Nanobody design against Acinetobacter GrlR

The starting design is a 120-residue nanobody whose three CDR loops lie against the strands and neighbouring loops of the negative regulator GrlR from Acinetobacter. All structures and binding outcomes here are computed, not measured.

Target sequence: MKDGIFYVVFRNSGHGFGEGTVVINNNKINGGDPNHTYSGHIEDNLVKLTVHKHRKSALSIFDQESNYRINLTFQESGFGFSLKGHVEDNQNITIEADAKFIGELAI

Starting nanobody: QVQLQESGGGLVQAGGSLRLSCAASGSNFYFMYWGWYRQAPGKQRELVAHSIRDFPPKYADSVKGRFTISRDNAKNTVYLQMNSLKPEDTAVYYCNAYRRISFGRFANYWGQGTQVTVSS

Modelled complex:
């Protein structure tokens, strides 16, 4: 995976929709949106994320928990990555995301 | 109060073409996501194509090279150009859209569907 700053749009099988920003650096992925933070790592073609709901409002792309573990596979594209997977403890909740490179990291 | 209305469906012979349209009535909102879905009898609804602001379009493998999604933001309309149609493309086609309504919140809209029937 290329290091950088990415804009992400994501949706789940339960009609959840969102947008956020992630940073990829040395196989680590960190980011957030108005409702969530994301943290995790990349191993080969697999991304393992913990998503934390930091806003107590009723809005979430997931049903109930403040923290979710998500496993995604990814493919490179001309603009970044396409990702697909599911919630670790619930195979019925599928997740799709698209990530677009938007900037370099500071050195 | 926003409603999506599909049009352009119908009966067509295999190898033919159709162009679906989906227009949002009411206010002129900006939709960051447009998607076309289809559902054949006895099957689950599946994504056909989607258009996300500033991303390349995405297509299901079964329609790549044959279908093209496009949008006209000034008309709040999304299109699906369907070429080289096959009998397995027979389904009800639905459009789906999302718009941002506030910080971190999105509104979801679905059309009522339009029938596409491809005869051999």
């Amino acid at each position: 995976m290329k290091d950088g700053i990415f804009y992400v749009v994501f949706r789940n099988s339960g009609h959840g929709f969102g947008e956020g920003t992630v940073v990829i650096n040395n196989n680590k992925i960190n980011g957030g949106d108005p409702n969530h933070t994301y943290s995790g790592h990349i191993e080969d073609n697999l991304v393992k994320l913990t998503v934390h709901k930091h806003r107590k409002s009723a809005l979430s792309i997931f049903d109930q928990e403040s923290n979710y573990r998500i496993n995604l596979t990814f493919q490179e594209s001309g603009f970044g990555f396409s990702l697909k997977g599911h919630v670790e403890d619930n195979q019925n909740i599928t997740i799709e995301a698209d990530a677009k490179f938007i900037g370099e990291l500071a050195i | 109060q926003v409603q999506l209305q599909e049009s352009g469906g119908g009966l067509v012979q295999a190898g033919g073409s159709l162009r679906l349209s989906c227009a949002a009535s009411g206010s002129n909102f900006y939709f960051m996501y447009w998607g076309w879905y289809r559902q054949a009898p006895g099957k689950q609804r599946e994504l056909v194509a989607h258009s996300i602001r500033d991303f390349p379009p995405k297509y299901a493998d079964s329609v790549k090279g044959r279908f093209t999604i496009s949008r006209d933001n000034a008309k709040n309309t999304v299109y699906l150009q369907m070429n080289s149609l096959k009998p397995e493309d027979t389904a009800v086609y639905y459009c789906n859209a999302y718009r941002r309504i506030s910080f971190g919140r999105f509104a979801n809209y679905w059309g009522q569907g339009t029938q596409v029937t491809v005869s051999s």

Numbering is sequential along each chain, not an antibody scheme. Target residues are marked "GrlR" or "target", and all others belong to the nanobody.

In CDR1, Met32 and Tyr33 rest on GrlR Phe17. In CDR2, Ile52 meets target Val9, Pro56 meets target Phe79, and Phe55 lies across target Tyr7, Val9, Asp98, Ala99 and Lys100. CDR3 brings Tyr98 and Phe106 to GrlR Phe17, pairs Arg100 with GrlR Glu19 in a salt bridge, and sets Phe103 against GrlR Pro34. Each step is compared with the parent sequence, meaning the best design so far.

Step 1 makes Phe55Thr and Asn108Arg, for a large predicted loss. Phe55 covers a broad patch of strand in the parent, while Asn108 only grazes GrlR His15. The variant cannot be placed reliably, so its contacts are unknown. Threonine is probably too small to replace the ring, though the arginine may also contribute.

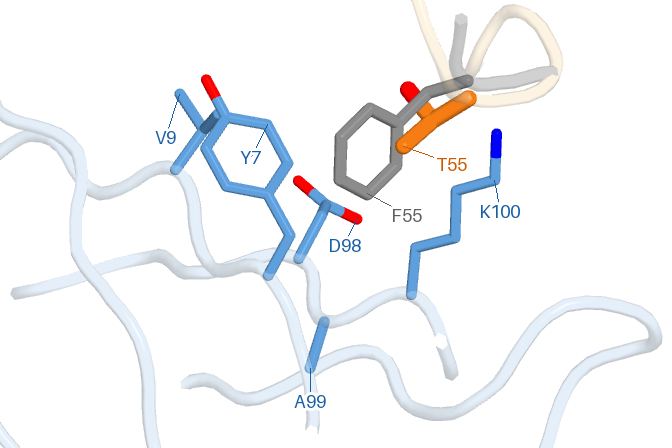
Phe55Thr is overlaid on the parent pose by GrlR Tyr7, Val9 and Lys100, with the old side chain gray, the new one orange and target residues blue. The close-ups each come from a single predicted structure, whose polar contacts are dashed; the text follows the consensus of the predictions, so the two can differ.

Step 2 combines Phe103Trp, Arg105Asn and Asn108Ser, and ranks far lower. The edits alter the side chains that meet GrlR Pro34, Leu59 and, lightly, His15. No dependable complex emerges, so the contacts cannot show whether one edit or the combination is responsible.

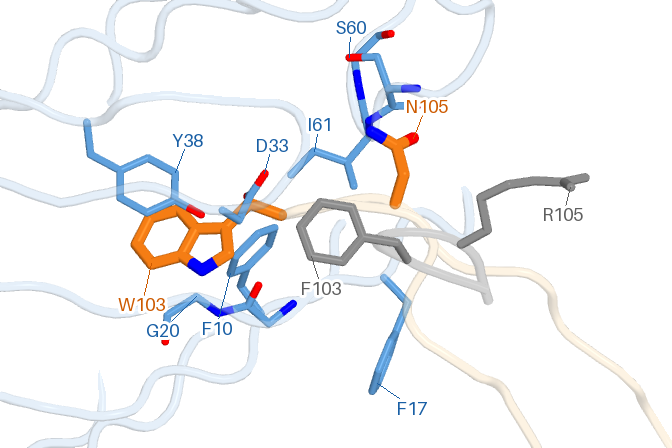
Phe103Trp and Arg105Asn are overlaid on the parent pose, with target residues including Phe17, Glu19 and Asp33.

With Tyr98Ala and Arg105Ile, step 3 leaves predicted binding about unchanged, and the parent stays. Alanine still reaches GrlR Phe17, while position 105 moves from target Leu59 to target Pro34. The nanobody shifts, giving His50 a hydrogen bond to GrlR Arg11 but taking Phe103 off GrlR Pro34. The new contacts may roughly offset the lost ones.

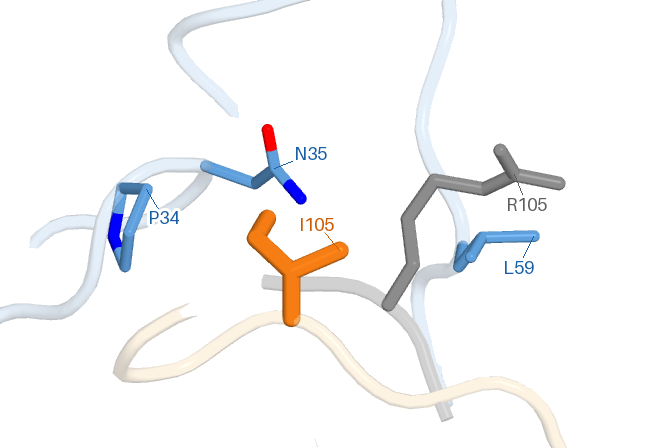
Arg105Ile is shown with GrlR Pro34, Asn35 and Leu59.

Step 4 makes Phe29Gly and Phe103Trp, for a predicted gain. Position 29 has no lasting target contact in either form. Trp103 keeps the packing on GrlR Pro34 and the backbone hydrogen bond to GrlR Arg55, and its broad indole is a reasonable partner for a proline ring. Elsewhere, Tyr37 gains a hydrogen bond to the target Gly14 backbone and Ile52 extends onto target Arg11 and Phe17, while Asp54 loses its backbone bond to target Lys100. The benefit may lie in this wider settling and cannot be assigned to either edit alone. Both enter the parent sequence.

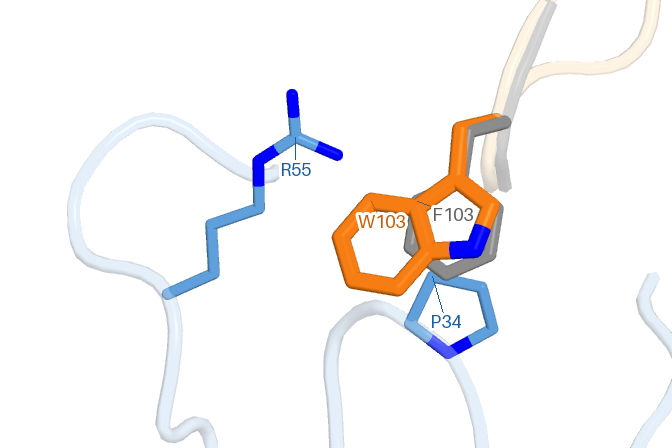
Phe103Trp is shown with GrlR Pro34 and Arg55.

Ile52Ala and Asn108Ser, in step 5, are predicted to weaken binding. Ile52 spans GrlR Val9, Arg11 and Phe17, whereas alanine scarcely reaches the valine. Ser108 drops the hydrogen bond that Asn108 now makes to the target Gly14 backbone, and Tyr37 loses its bond there too. Both reduced packing and a looser hold on that loop could matter.

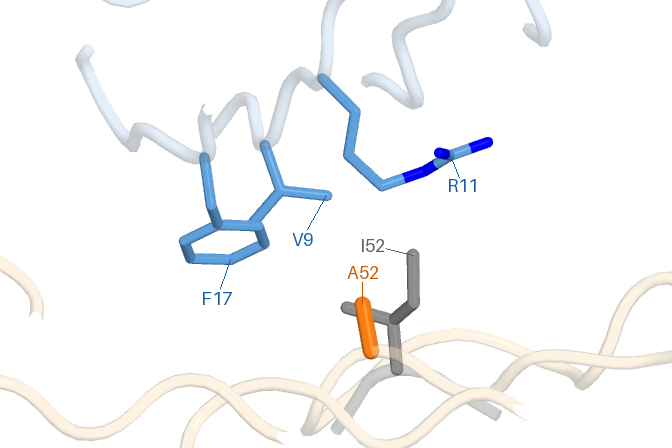
Ile52Ala is shown with GrlR Val9, Arg11 and Phe17.

Step 6, Phe55Lys with Asn96His, ranks far lower. In the parent, Phe55 covers GrlR Tyr7, Val9, Asp98 and Lys100, and Asn96 just brushes GrlR Gly14. The variant has no trustworthy placement. A flexible, charged lysine plausibly suits that patch poorly, especially beside the target's own lysine, but the effect of the histidine cannot be separated.

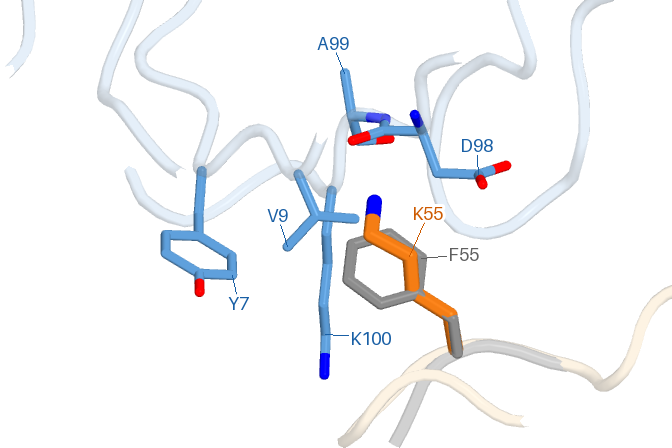
Phe55Lys is overlaid on the parent pose by GrlR Tyr7, Val9, Asp98 and Lys100.

Step 7 pairs Asp54Thr with Asn108Leu and gives a predicted loss. Position 54 trades a salt bridge with GrlR Lys100 for a backbone hydrogen bond. Leu108 leans on target His15, but its side chain cannot bond to the target Gly14 backbone as asparagine does. Tyr37 and Ile52 also lose their step 4 contacts. The new packing apparently fails to repay these losses.

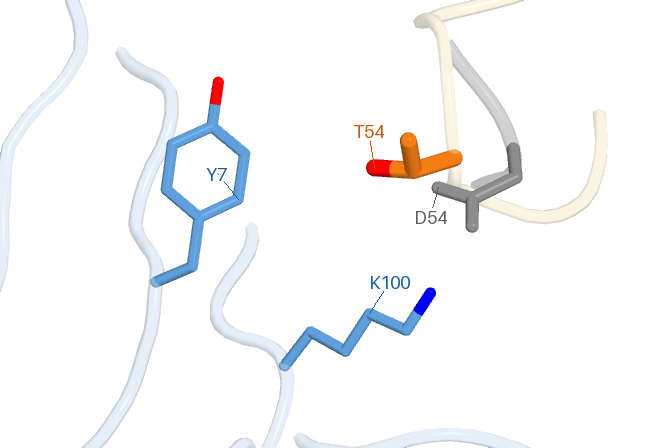
Asp54Thr is shown with GrlR Tyr7 and Lys100.

The step 8 variant, carrying Phe55Leu and Lys58Arg, is expected to be a much weaker binder. Leu55 retains GrlR Lys100 but lets go of GrlR Tyr7, Val9 and Asp98. Arg58 keeps the lysine's salt bridge to target Asp98, though a hydrogen bond to target Ser82 becomes simple packing. The shrunken footprint at 55 is the likelier cause, suggesting that a hydrophobic side chain is not enough without the ring's breadth.

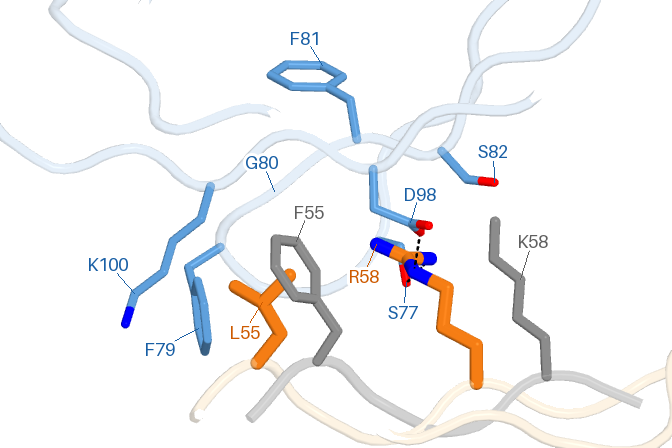
Phe55Leu and Lys58Arg are shown with target residues including Phe79, Ser82, Asp98 and Lys100.

Asp54Glu and Phe55Arg bring a large predicted loss in step 9. The parent residues supply a salt bridge to GrlR Lys100 and the packing beside it, and the variant's position is too uncertain to show what replaces them. Glutamate preserves the charge, so suspicion falls mainly on exchanging the ring for arginine.

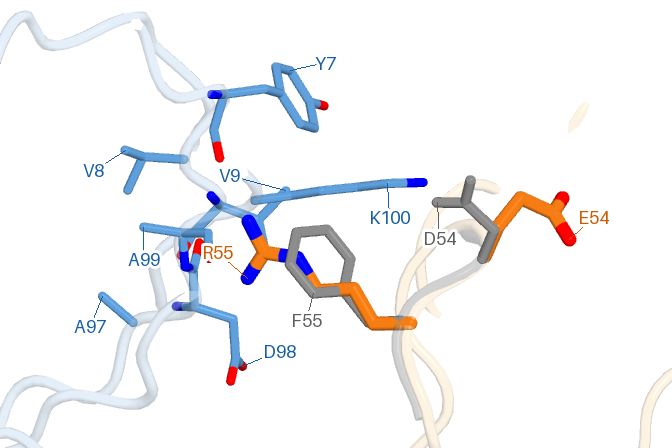
Phe55Arg and Asp54Glu are overlaid on the parent pose by GrlR Tyr7, Val9, Asp98 and Lys100.

Step 10 introduces Pro56Val and Phe106Tyr and ranks lower. Valine gives up the proline's contact with GrlR Phe79. Tyr106 stays on target Phe17, Gly18 and Glu19 and adds a hydrogen bond to the glutamate, yet Tyr37 and Ile52 again lose their step 4 contacts. Proline may help to shape CDR2, or the new hydroxyl may disturb the fit.

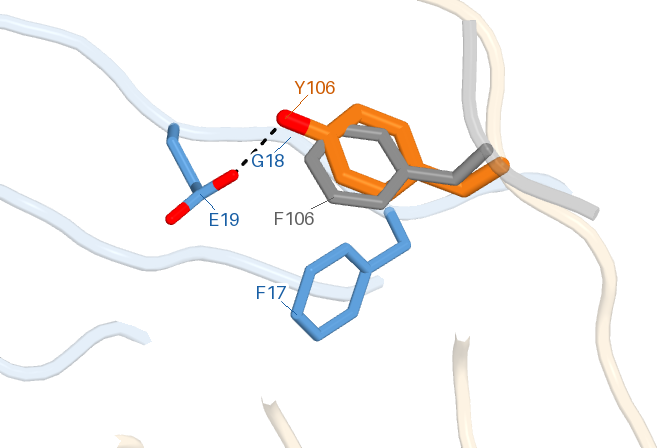
Phe106Tyr is shown with GrlR Phe17, Gly18 and Glu19.

Step 11 introduces Arg53Phe, Pro57Asp and Arg105Asn and ranks higher. Phe53 loses the arginine's contacts with GrlR Tyr7, and position 57 has no steady partner before or after. Asn105 hydrogen-bonds to target Asn35, whereas Arg105 in this parent holds nothing consistently. The Gly104 backbone switches its bond from target Asn35 to target Glu19, Asp54 regains its backbone bond to target Lys100, and Trp103 loses its bond to target Arg55. A short amide may help seat the CDR3 tip, although it is not tested alone and does not rescue step 2. All three edits are carried forward.

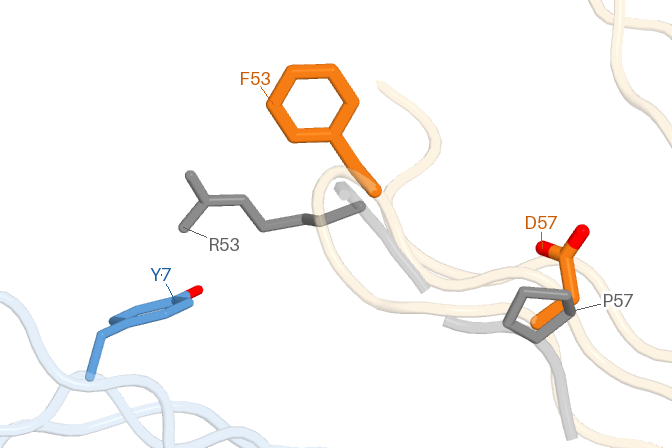
Arg53Phe and Pro57Asp are shown with GrlR Tyr7.

In step 12, Tyr98Ile and Asn105Ser are predicted to weaken binding greatly. By now Tyr98 hydrogen-bonds to the backbone of GrlR Gly14, His15 and Gly16, besides packing on GrlR Gly16 and Phe17. Isoleucine keeps only the phenylalanine contact, and the shorter Ser105 loses the bond to target Asn35. Tyrosine's added polar role may explain why replacing it appears costlier here than in step 3.

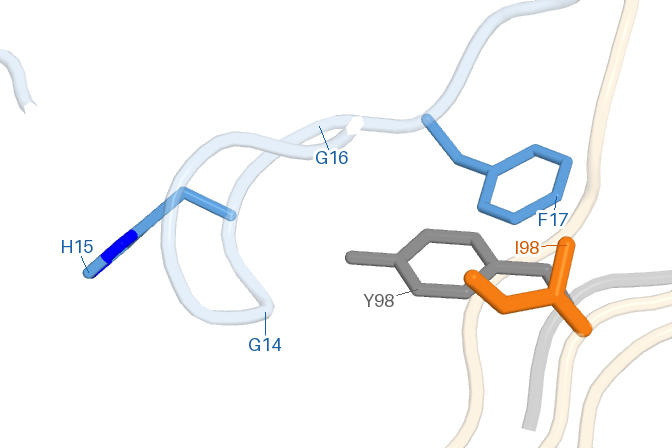
Tyr98Ile is shown with GrlR Gly14, His15, Gly16 and Phe17.

Tyr33Leu with Asp54Asn, step 13, ranks far lower. The parent has Tyr33 on GrlR Phe17 and Asp54 holding GrlR Lys100 through both backbone and charge. No convincing arrangement is found for the variant. Removing an aromatic pairing and neutralising a salt bridge are both plausible causes.

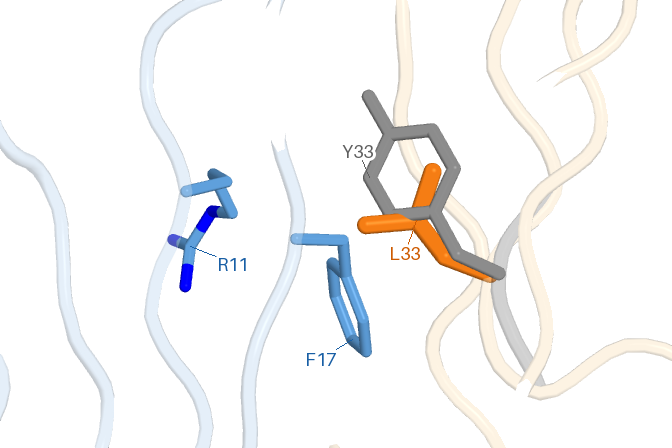
Tyr33Leu is overlaid on the parent pose by GrlR Arg11 and Phe17.

Step 14 makes Phe53Arg and Ala107Glu, and the result is expected to be a stronger binder. Neither position holds a steady target contact before or after. Trp103 gains packing on GrlR Gly20 while Asp54 loses its salt bridge, so the contacts do not clearly explain the gain. Both edits join the parent sequence, returning position 53 to its starting arginine.

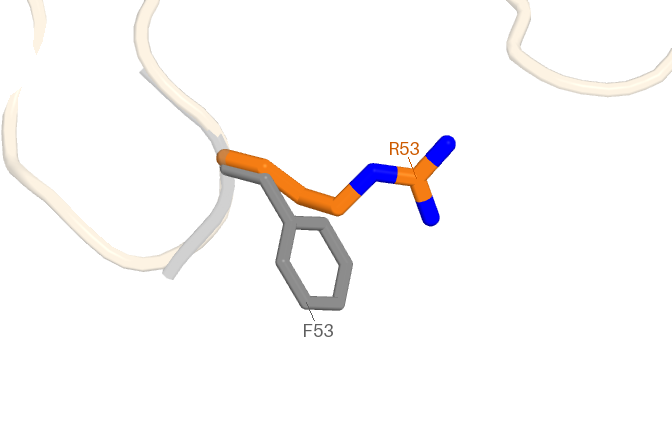
Phe53Arg is shown with no target residue near enough to draw.

His50Asp, Tyr98Asn and Phe106Tyr give a predicted loss in step 15. Asp50 turns a glancing contact with GrlR Arg11 into a salt bridge, but also sits near the negative GrlR Glu96. Asn98 stays on target Phe17 while losing target Gly16. Tyr106 again bonds to target Glu19, as Gly104 loses its own bond to that residue. Repulsion and lost contacts may outweigh the added polar pairs.

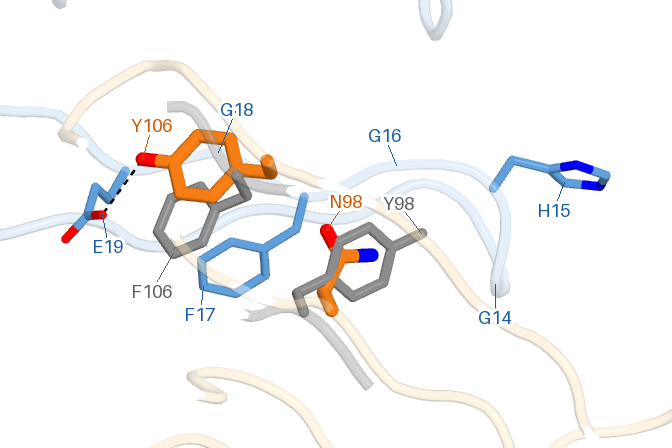
Phe106Tyr and Tyr98Asn are shown along GrlR Gly14 to Glu19.

Step 16, Trp103Lys with Asn105Leu, ranks lower. Trp103 now spreads over GrlR Glu19, Gly20, Asp33 and Pro34, while lysine touches only the glutamate. Leu105 exchanges the hydrogen bond to target Asn35 for packing on target Leu59. Despite the nearby acids, this patch seems to suit a broad ring better than a positive charge, though the lost bond may share the blame.

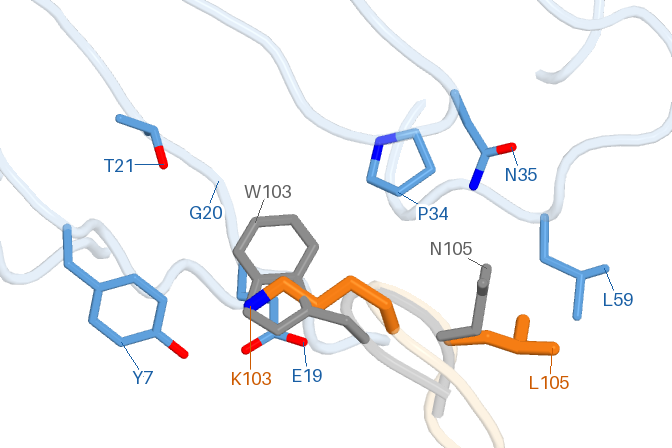
Trp103Lys and Asn105Leu are shown with target residues including Glu19, Gly20, Pro34, Asn35 and Leu59.

Step 17 combines Tyr33Met, Asn96Leu and Gly104Gln, for a large predicted loss. Met33 keeps GrlR Phe17 and adds GrlR Val9, and position 96 goes from skimming target Gly14 to resting on target Gly16 and Phe17. Gln104, however, loses the glycine's backbone bond to target Glu19 and makes only faint contacts. The nanobody shifts, and Met32, Tyr37 and Ile52 each lose a partner. The loop may need glycine's flexibility, or the new hydrophobic contacts may draw it out of register.

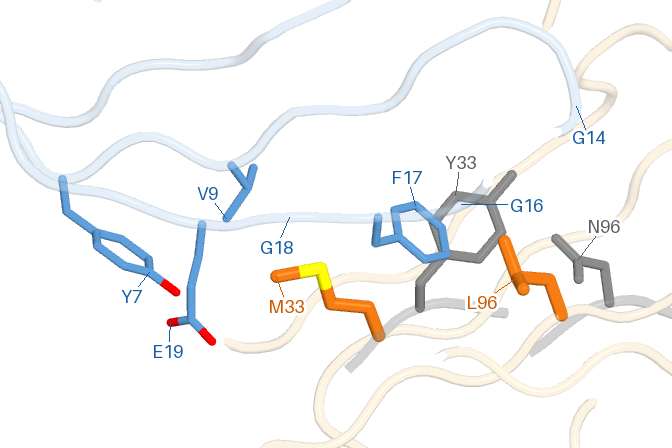
Tyr33Met and Asn96Leu are shown with target residues including Val9, Gly14, Gly16 and Phe17.

Tyr98Gly, Trp103Phe and Asn105Arg, in step 18, are predicted to weaken binding sharply. Gly98 loses GrlR Gly16 and hardly reaches GrlR Phe17. Phe103 lies on target Pro34 and Arg55 but no longer covers target Glu19, Gly20 or Asp33, and Arg105 drops the bond to target Asn35. The loss probably reflects CDR3 loosening in several places at once.

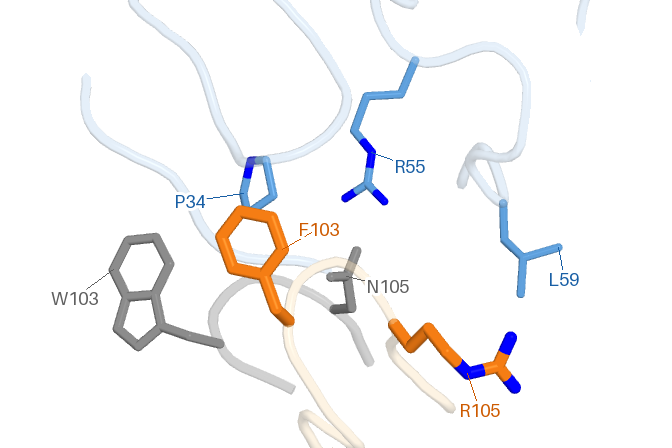
Trp103Phe and Asn105Arg are shown by GrlR Pro34, Arg55 and Leu59, with the parent overlaid on the variant's pose.

The best design is the one from step 14, which ranks far higher than the start and has a confidently predicted interface. It carries Phe29Gly, Pro57Asp, Phe103Trp, Arg105Asn and Ala107Glu.

Final nanobody: QVQLQESGGGLVQAGGSLRLSCAASGSNGYFMYWGWYRQAPGKQRELVAHSIRDFPDKYADSVKGRFTISRDNAKNTVYLQMNSLKPEDTAVYYCNAYRRISWGNFENYWGQGTQVTVSS

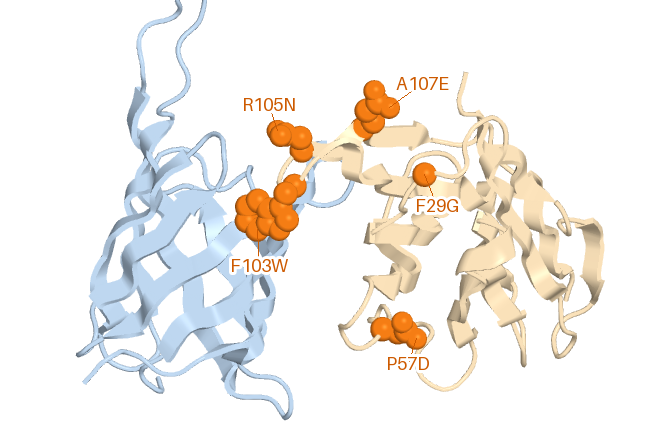
The final complex shows GrlR in pale blue and the nanobody in pale orange, with side chains that differ from the start as orange spheres.

The predictions favor a binder that covers GrlR's strands with aromatic and bulky hydrophobic side chains. Phe55 over target Tyr7, Val9, Phe79, Asp98 and Lys100 is the clearest case, since every variant replacing it ranks far lower. Met32, Tyr33, Ile52, Tyr98 and Phe106 surround target Phe17, and tryptophan at 103 reaches from target Glu19 to target Pro34. Around this packing, the favored polar contacts are tyrosines at 37 and 98 bonded to the target backbone at Gly14 and Gly16, Arg100 and the Gly104 backbone on target Glu19, and asparagine at 105 facing target Asn35. Aspartate at 54 and proline at 56 also appear worth keeping.

The predictions disfavor small, aliphatic or charged replacements at 55, trimming Ile52, lysine at 103, a long side chain at 104, and replacing Tyr98 once it engages the target backbone. Because the edits come in groups, each of these preferences is an inference. An extra hydrogen bond or salt bridge, as from Tyr106 or Asp50, brings no predicted gain in the variants that give up established contacts alongside it.